# Mutating an antibody Fv against a MafI family immunity protein

The target was a MafI family immunity protein from Gammaproteobacteria.

Target sequence: MSDSIDIKIANKKVSTLLNQCREVLCEDAIGEVVHYIEHSEPEIAFEGLLIELMQVDELPQNVDKISCIELGKHLNLDSESVLDDDFWAKFITFIQKPTGSS

Starting heavy and light chains, each numbered sequentially: VH: QVQLVESGGGVVQPGGSLRLSCAASGFDFSSSFMHWVRQVPGKGLEWVAIILDTGIFTYYADSVQGRFTISRDNSKKTLFLRMNSLRAEDTAVYYCAKQLNKERVFEYWGQGTLVTVSS VL: DIQMTQSPSTLSASVGDRVTITCRASQGIGESLAWYQQKPGKAPKLLIYKASSLQSGVPSRFSGSGSGTEFTLTITSLQPEDFATYYCQQYKRRRTFGQGTKVEIK

Folding the sequences together gives this model.
Amino acid sequence: MSDSIDIKIANKKVSTLLNQCREVLCEDAIGEVVHYIEHSEPEIAFEGLLIELMQVDELPQNVDKISCIELGKHLNLDSESVLDDDFWAKFITFIQKPTGSS
Amino acid sequence: QVQLVESGGGVVQPGGSLRLSCAASGFDFSSSFMHWVRQVPGKGLEWVAIILDTGIFTYYADSVQGRFTISRDNSKKTLFLRMNSLRAEDTAVYYCAKQLNKERVFEYWGQGTLVTVSS
Amino acid sequence: DIQMTQSPSTLSASVGDRVTITCRASQGIGESLAWYQQKPGKAPKLLIYKASSLQSGVPSRFSGSGSGTEFTLTITSLQPEDFATYYCQQYKRRRTFGQGTKVEIK
């Protein structure tokens, strides 16, 4: 099995998600997510990205929530987190919120 | 040869502050995930904090969240722990530890530095 | 929080003995378990990770097994340098340690 092909696909998907979220993130957060994409660590990039989005409590409306959940599962973040041990539960609660002002 | 050398421990009163340092050598510090782990004398071990390779992403045990700050200087190969609002239960030997790749286990440990919080 | 309980707390053994230490998790942790050895005045040393993977430089007389909630560290011919305290650590959810098992000279 070629993990390099799966990593390249995951990197592209995380990069696309990052680009959709740039307007709600600070430059330091963007730079960190890019760092982990460039080092072929898409699971850290994704988890870090969503932690930053949860901190600002905003998800751009053009983000496909189903695709976002599927990416997190592909990266095994539903069973093993890298940064926040409670990530998946928080992420699912966050992603399932109605979009808009809060 | 991998070395991790902690310093900065001492005796401090409750509510006080300390800054611990850990000098690293013999491995690629700037690409390593680093931790602080503590051990109360005569008791078990407790994980304290993690900092990822760039120094931006950090996480803390609930017992120290908001009081402790982990940081690193990759150019000086040094890990830090700033401890504020110290409590008696923070009394411990503090170890600097290097993570084993992406397994959340501690491959290399320093010899530790003692922090005693008492009046 | 996932609590880790080791048994026994203290174990008396002779050189050459087979020693078994058990670690129990309060919730399933898969294979995300490590074992450490600590001698007095020294830092812990990693022996085993992922339940059964032997760390580089650790003698083959050390072995680990288990998954889910119950795990075992085995030393198949105790040597004089093996008298120490042993800790398990889970890393499925946060990082918590067992309270330790002291292996003493009988």
């Amino acid at each position: 099995m070629s993990d390099s092909i799966d990593i390249k696909i995951a990197n592209k998907k995380v990069s696309t998600l990052l680009n959709q979220c740039r307007e709600v993130l600070c430059e330091d957060a963007i730079g960190e997510v890019v760092h982990y994409i460039e080092h072929s660590e898409p699971e850290i990039a994704f988890e870090g990205l969503l932690i930053e989005l949860m901190q600002v409590d905003e998800l751009p409306q053009n983000v496909d929530k189903i695709s976002c959940i599927e990416l997190g599962k592909h990266l095994n973040l539903d069973s093993e987190s890298v940064l926040d041990d409670d990530f998946w539960a928080k992420f699912i609660t966050f992603i399932q919120k109605p979009t808009g002002s809060s | 040869q991998v070395q991790l050398v902690e310093s900065g421990g001492g005796v401090v009163q409750p509510g006080g502050s300390l800054r611990l340092s850990c000098a690293a050598s013999g491995f690629d510090f700037s690409s390593s995930f680093m931790h602080w782990v503590r051990q109360v004398p005569g008791k078990g071990l407790e994980w304290v904090a993690i900092i990822l390779d760039t120094g931006i992403f950090t996480y803390y045990a609930d017992s120290v969240q908001g009081r402790f700050t982990i940081s690193r200087d990759n150019s000086k190969k040094t890990l830090f722990l700033r401890m504020n609002s110290l409590r008696a239960e923070d009394t411990a030997v503090y170890y600097c530890a290097k993570q084993l790749n992406k397994e959340r286990v501690f491959e290399y440990w320093g010899q530790g530095t003692l922090v005693t919080v008492s009046s | 929080d996932i609590q880790m309980t080791q048994s026994p707390s203290t174990l008396s053994a002779s050189v050459g003995d087979r020693v078994t230490i058990t670690c129990r998790a309060s919730q399933g942790i898969g294979e995300s378990l490590a074992w450490y050895q600590q001698k007095p005045g020294k830092a812990p040393k990693l022996l085993i990770y992922k339940a059964s993977s032997l760390q580089s430089g650790v003698p083959s007389r050390f072995s680990g097994s288990g998954s889910g909630t119950e795990f075992t560290l085995t030393i198949t011919s105790l040597q004089p340098e093996d008298f120490a305290t042993y800790y398990c650590q889970q890393y499925k959810r946060r990082r918590t340690f067992g309270q330790g098992t002291k292996v003493e000279i009988k």

All structures and binding effects described here were computed, and none was measured.

## Mutant 1: heavy Y59E

Heavy Y59E was predicted to bind the target worse than the starting design, which served as the first template. The tyrosine, in CDR-H2, had rested against target I51, L83 and D84, whereas the glutamate could not be placed reliably. Losing a ring beside hydrophobic residues and bringing a negative charge near target D84 could both have hurt. The template was unchanged.

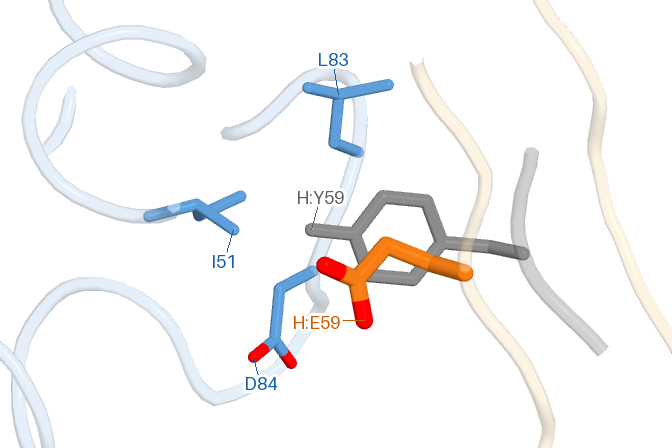
Heavy Y59E with target I51, L83 and D84, showing the old side chain in gray, the new one in orange and target residues in blue. Dashes in these pictures mark polar contacts in a single prediction; only those that persist from model to model count as bonds in the text.

## Mutant 2: heavy F57W

Heavy F57W yielded a far tighter predicted binder than the template. The CDR-H2 phenylalanine had lain against target E32, Y36, G48 and L83. Tryptophan kept those contacts, reached target V33, I44 and E52, and hydrogen-bonded to E52. Elsewhere, light K92 gained a salt bridge to target E80.

Because glycine has no side chain, target G48 probably left room for the larger ring, which also brought an NH donor that phenylalanine lacks. This mutant became the template.

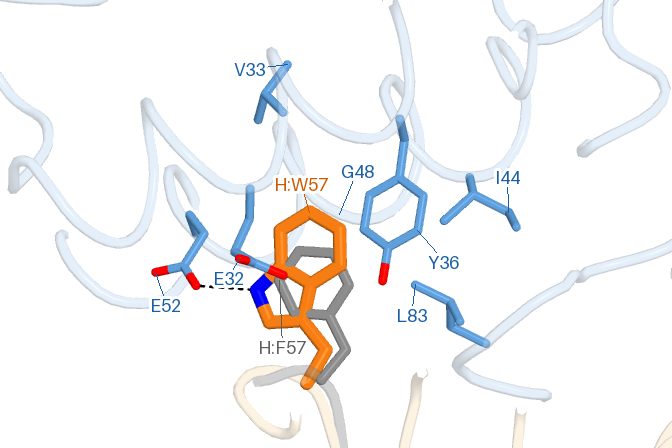
Heavy F57W with target E32, V33, Y36, I44, G48, E52 and L83.

## Mutant 3: heavy R104K

Heavy R104K came out about level with the template in predicted binding. In CDR-H3, both arginine and lysine hydrogen-bonded to the backbone of target S81 and formed a salt bridge with target D85. Lysine also touched target V82, although light K92 and R93 each lost a contact. Either long, positive side chain seemed able to do the job, and the template stayed as it was.

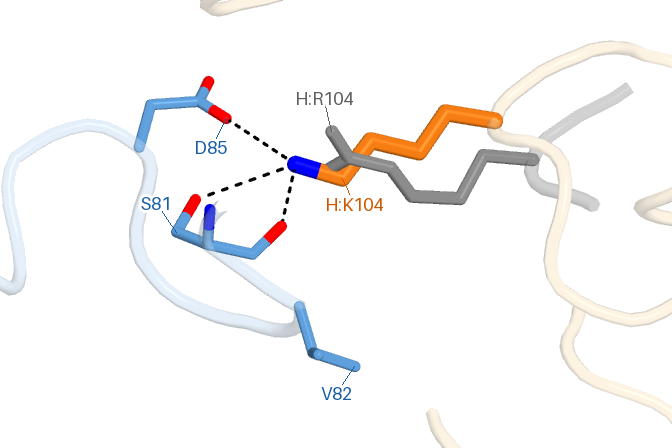
Heavy R104K with target S81, V82 and D85.

## Mutant 4: heavy I56Y

The heavy I56Y mutant, set against the template, was a stronger binder in the prediction. Isoleucine at this CDR-H2 position had touched only target E32, while tyrosine extended along the helix to D28 and A29 as well. That broader coverage apparently outweighed the loss of contacts between heavy W57 and target I44 and between heavy Y59 and target I51. The mutation was carried forward.

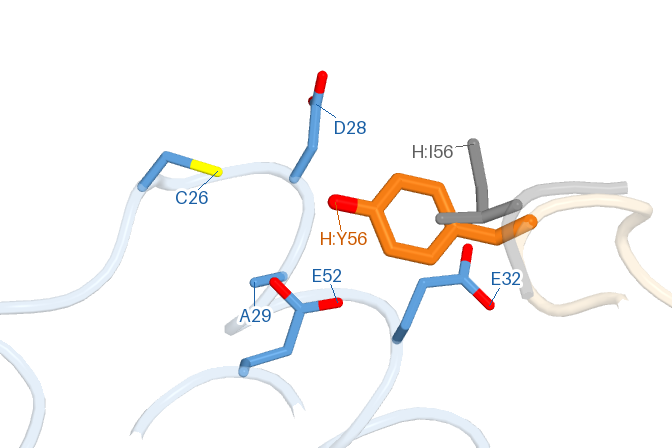
Heavy I56Y with target C26, D28, A29, E32 and E52.

## Mutant 5: heavy Y59H, N101Y and R104K

With heavy Y59H, N101Y and R104K together, the predicted binding outlook improved. Heavy H59 preserved the tyrosine's packing against target L83 and D84 and added a hydrogen bond to D84. In CDR-H3, heavy Y101 hydrogen-bonded to target E41, where asparagine had made no lasting contact. Heavy K104 kept the bond to the target S81 backbone, while heavy K102 lost its salt bridge to target E43.

The new hydrogen bonds offered a plausible explanation, especially as R104K alone had been neutral earlier, but neither was tested separately. All three mutations entered the template.

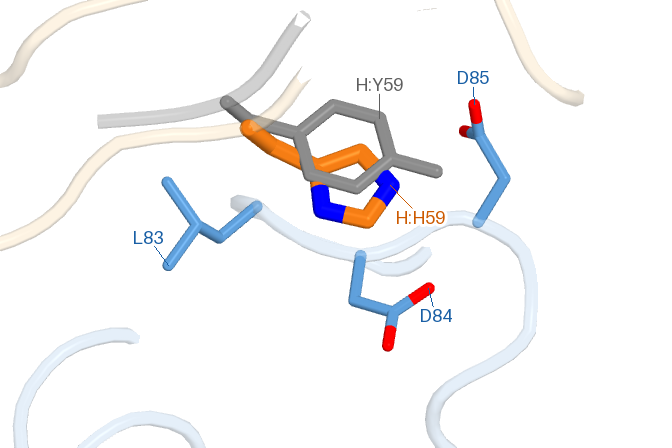
Heavy Y59H with target L83, D84 and D85.

## Mutant 6: heavy Y56R with light R93K and R94H

Calculations indicated that heavy Y56R with light R93K and R94H was roughly neutral toward complex formation. Heavy R56 still covered target D28, A29 and E32, exchanging the tyrosine's hydrogen bond to the A29 backbone for a salt bridge to target E52. In CDR-L3, light K93 kept the salt bridge to target D86 but lost a bond to the D85 backbone. Light H94 stayed against target D85 but gave up the arginine's bridge to D86. Gains and losses may have cancelled, and none of these mutations was adopted here.

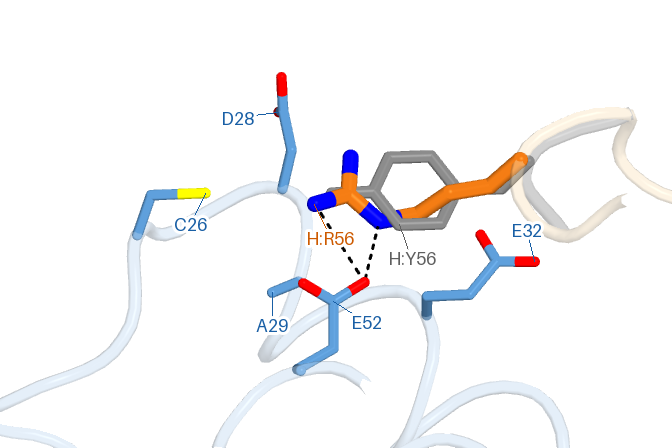
Heavy Y56R with target C26, D28, A29, E32 and E52.

## Mutant 7: heavy F33H with light S32K, R94H and R95I

Combining heavy F33H with light S32K, R94H and R95I was predicted to strengthen binding. In CDR-L1, light K32 formed a salt bridge with target E80, where serine had had no steady partner. Light H94 retained its backbone hydrogen bond to target D85 and replaced the salt bridge to D86 with packing and a hydrogen bond. Light I95, like the arginine before it, only grazed target D85. In CDR-H1, heavy H33 brushed target I44, against which phenylalanine had packed.

Elsewhere, heavy K104 gained contacts with target S81 and V82, and heavy D53 and T54 rearranged theirs. Better engagement of the acidic target loop may have helped, though no single mutation could be credited. This mutant became the template.

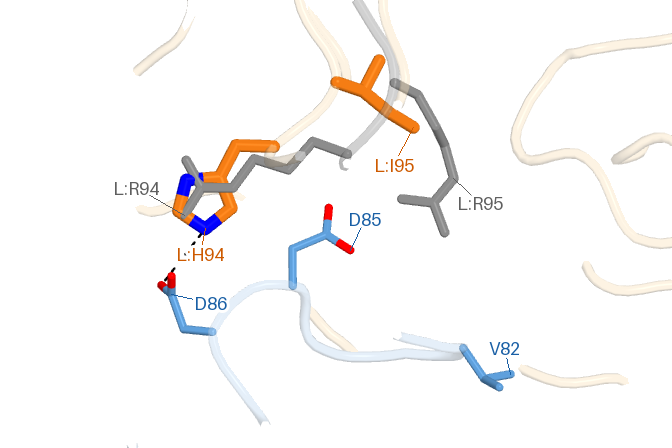
Light R94H and R95I with target V82, D85 and D86.

## Mutant 8: heavy K104N

Heavy K104N gave a looser predicted binder than the template. Asparagine kept the hydrogen bond to the target S81 backbone, but lost the lysine's additional bond to S81, its packing against V82 and its salt bridge to D85. Given that arginine and lysine had performed alike, length and positive charge appeared to matter here. Lysine was retained.

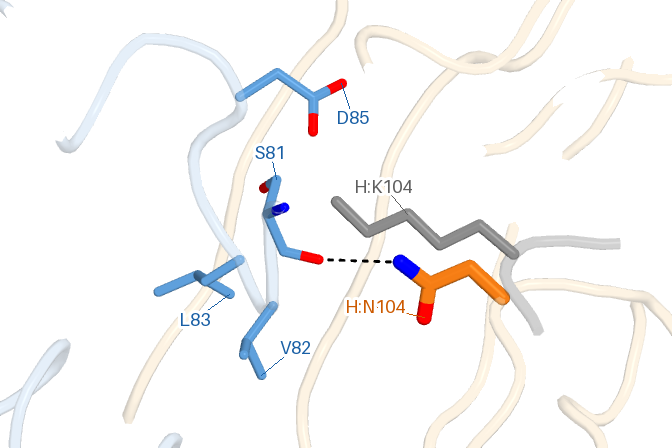
Heavy K104N with target S81, V82, L83 and D85.

## Mutant 9: heavy L52W and W57F with light R93H

For heavy L52W and W57F with light R93H, predicted binding was far worse. In the template, heavy L52 in CDR-H2 had touched target L83, heavy W57 had packed broadly and bonded to target E52, and light R93 had paired with target D86. None of the replacements could be positioned with confidence, so the contacts offered no explanation. Undoing the favorable F57W mutation probably contributed, but the other two could have as well. The template was kept.

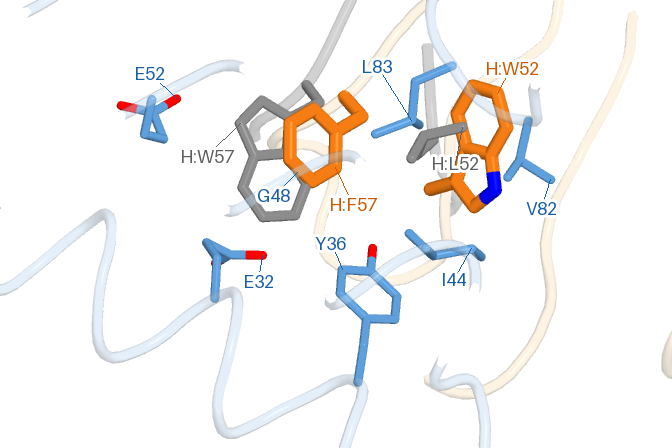
Heavy W57F and L52W with target E32, Y36, I44, G48, E52, V82 and L83.

## Mutant 10: heavy K102G

The heavy K102G mutant was predicted to bind about as well as the template. This CDR-H3 lysine had formed salt bridges in the starting design, but by now it only skimmed target M1 and E43. Glycine made no persistent contact. The side chain evidently contributed little in this template, which remained unchanged.

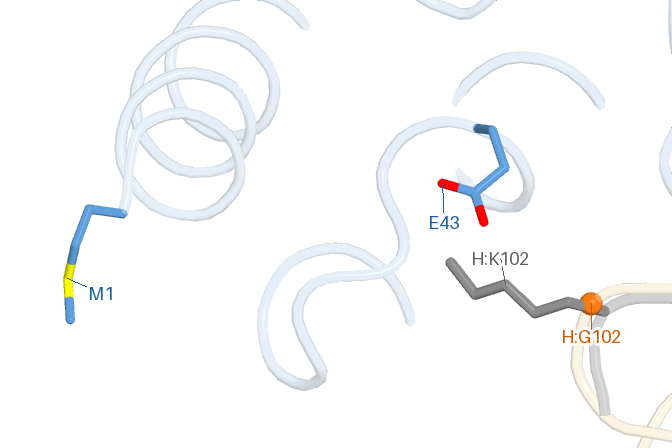
Heavy K102G with target M1 and E43.

## Mutant 11: heavy W57L

The computed binding outlook for heavy W57L was negative. Leucine still touched target E32, G48 and L83, but lost V33, Y36 and the hydrogen bond to E52. Neighboring heavy T54 and Y56 each lost a hydrogen bond too. Hydrophobic character alone seemed unable to replace the tryptophan's breadth and donor group, so tryptophan stayed.

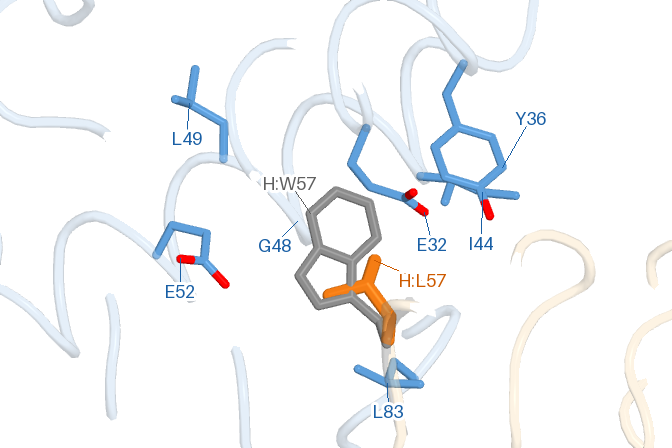
Heavy W57L with target E32, Y36, I44, G48, L49, E52 and L83.

## Mutant 12: heavy L52I, W57F and Y101I with light K32R

Calculations indicated that heavy L52I, W57F and Y101I with light K32R strongly disfavored complex formation. Heavy I52 touched target Y36 and I44 instead of L83. Heavy F57 kept target G48, E52 and L83, but lost E32, V33, Y36 and the hydrogen bond to E52. Heavy I101 gave up the tyrosine's by now marginal contact with target E41, and light R32 preserved the salt bridge to target E80. The smaller ring at heavy 57 was the likeliest cause, although this mutant did not isolate it. The template stood.

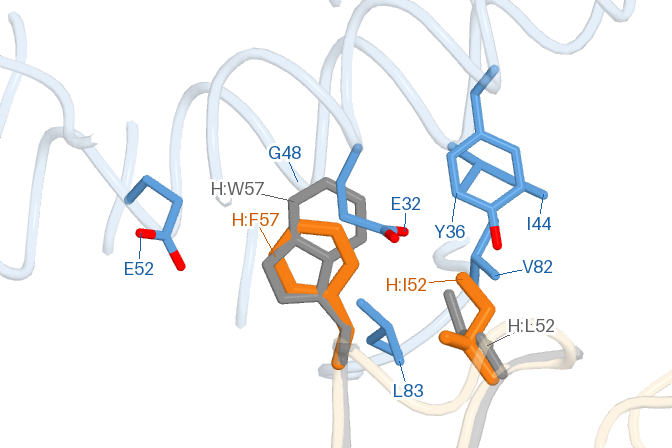
Heavy W57F and L52I with target E32, Y36, I44, G48, E52, V82 and L83.

## Mutant 13: heavy W57I

Heavy W57I was predicted to bind the target far worse than the template. Of the tryptophan's partners, isoleucine reached only target L83. Heavy Y56, H59 and K104 also lost hydrogen bonds, and new contacts from heavy L52, D53 and T54 apparently did not compensate. Isoleucine branches closer to the backbone than leucine, which may explain its poorer reach. The mutation was discarded.

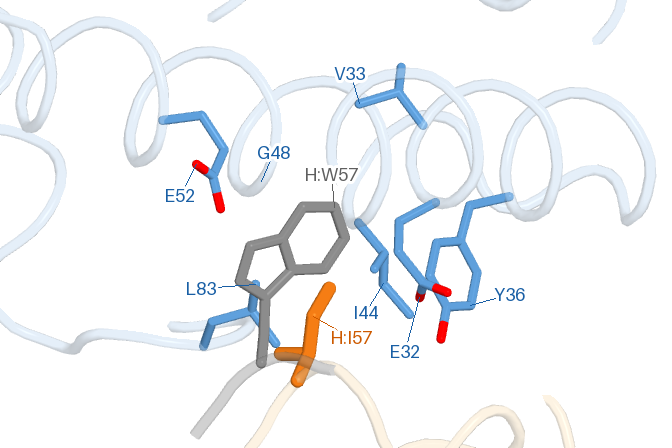
Heavy W57I with target E32, V33, Y36, I44, G48, E52 and L83.

## Mutant 14: heavy Y56N with light R93P and I95A

Heavy Y56N with light R93P and I95A yielded a far looser predicted binder. Heavy N56 packed against and hydrogen-bonded to target E32, but no longer reached D28 or A29. Light P93 lay against target E80, S81 and D85, with no charge to pair with D86. Light A95 lost the faint contact with target D85, and heavy K104 lost its bonds to target S81. Reduced helix coverage, the missing salt bridge and proline's backbone constraint could each have contributed. The template was retained.

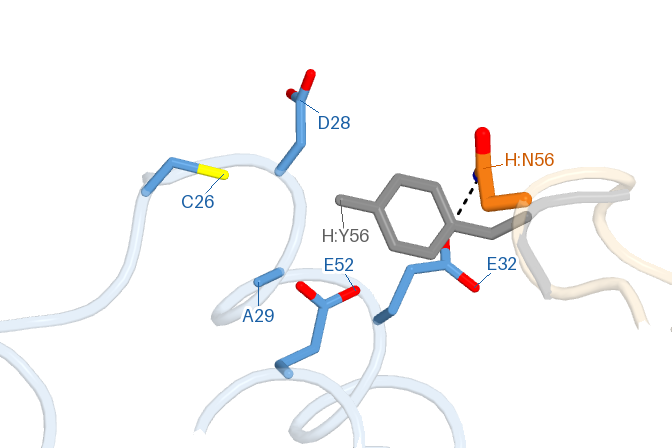
Heavy Y56N with target C26, D28, A29, E32 and E52.

## Mutant 15: heavy W57V

Set against the template, heavy W57V was a far weaker binder in the prediction. Valine, like isoleucine, touched only target L83, and the antibody shifted on the target. Heavy Y56 lost its hold on target D28 and A29, while heavy H33, L52 and D53 found new contacts. The movement suggested that tryptophan had helped seat the surrounding loop, and it was kept.

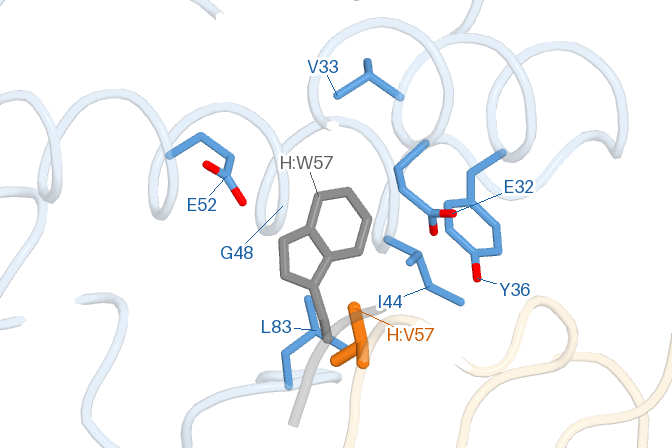
Heavy W57V with target E32, V33, Y36, I44, G48, E52 and L83.

## The final design

Mutant 7 was the best design overall, with a confidently modelled interface and far better predicted binding than the start. It carried heavy F33H, I56Y, F57W, Y59H, N101Y and R104K, and light S32K, R94H and R95I.

Final sequences: VH: QVQLVESGGGVVQPGGSLRLSCAASGFDFSSSHMHWVRQVPGKGLEWVAIILDTGYWTHYADSVQGRFTISRDNSKKTLFLRMNSLRAEDTAVYYCAKQLYKEKVFEYWGQGTLVTVSS VL: DIQMTQSPSTLSASVGDRVTITCRASQGIGEKLAWYQQKPGKAPKLLIYKASSLQSGVPSRFSGSGSGTEFTLTITSLQPEDFATYYCQQYKRHITFGQGTKVEIK

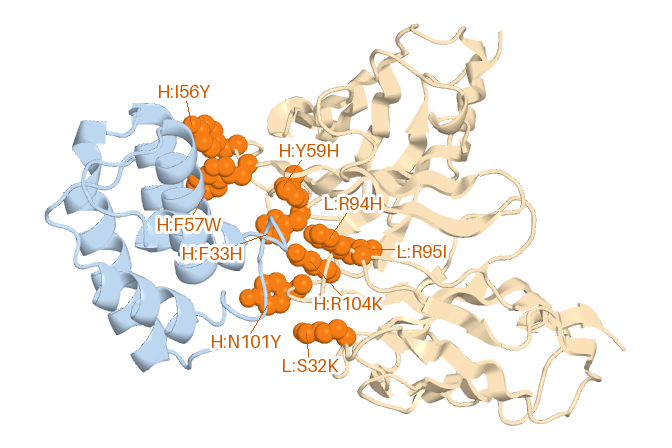
The whole final complex, with the target in pale blue, the binder in pale orange and side chains that differ from the start as orange spheres.

## What the predictions favored

On the target's helices, the predictions most clearly favored tryptophan at heavy 57, packed among target E32, V33, Y36, G48 and L83 and hydrogen-bonded to E52. Heavy 56 suited a side chain long enough to cover target D28 and A29: tyrosine, or possibly arginine. Heavy L52 against target L83, and hydrogen bonds from heavy D53 and T54 to the helix bearing target E32 and Y36, completed this patch.

Along the acidic loop from target E80 to D86, the favored design presented positive charges and hydrogen-bonding rings. Heavy 104 called for lysine or arginine near target S81 and D85. Light K32 paired with target E80 and light R93 with D86, while heavy H59 bonded to D84 and light H94 to D85 and D86, though these four were never tested singly. Heavy K102 appeared dispensable in the final design.

The predictions argued against anything smaller than tryptophan at heavy 57, especially isoleucine or valine, against glutamate at heavy 59, and against a short, neutral side chain at heavy 104. Asparagine at heavy 56, proline or histidine at light 93, and replacements of heavy L52 appeared only in unfavorable combinations, so they warranted caution without being individually ruled out.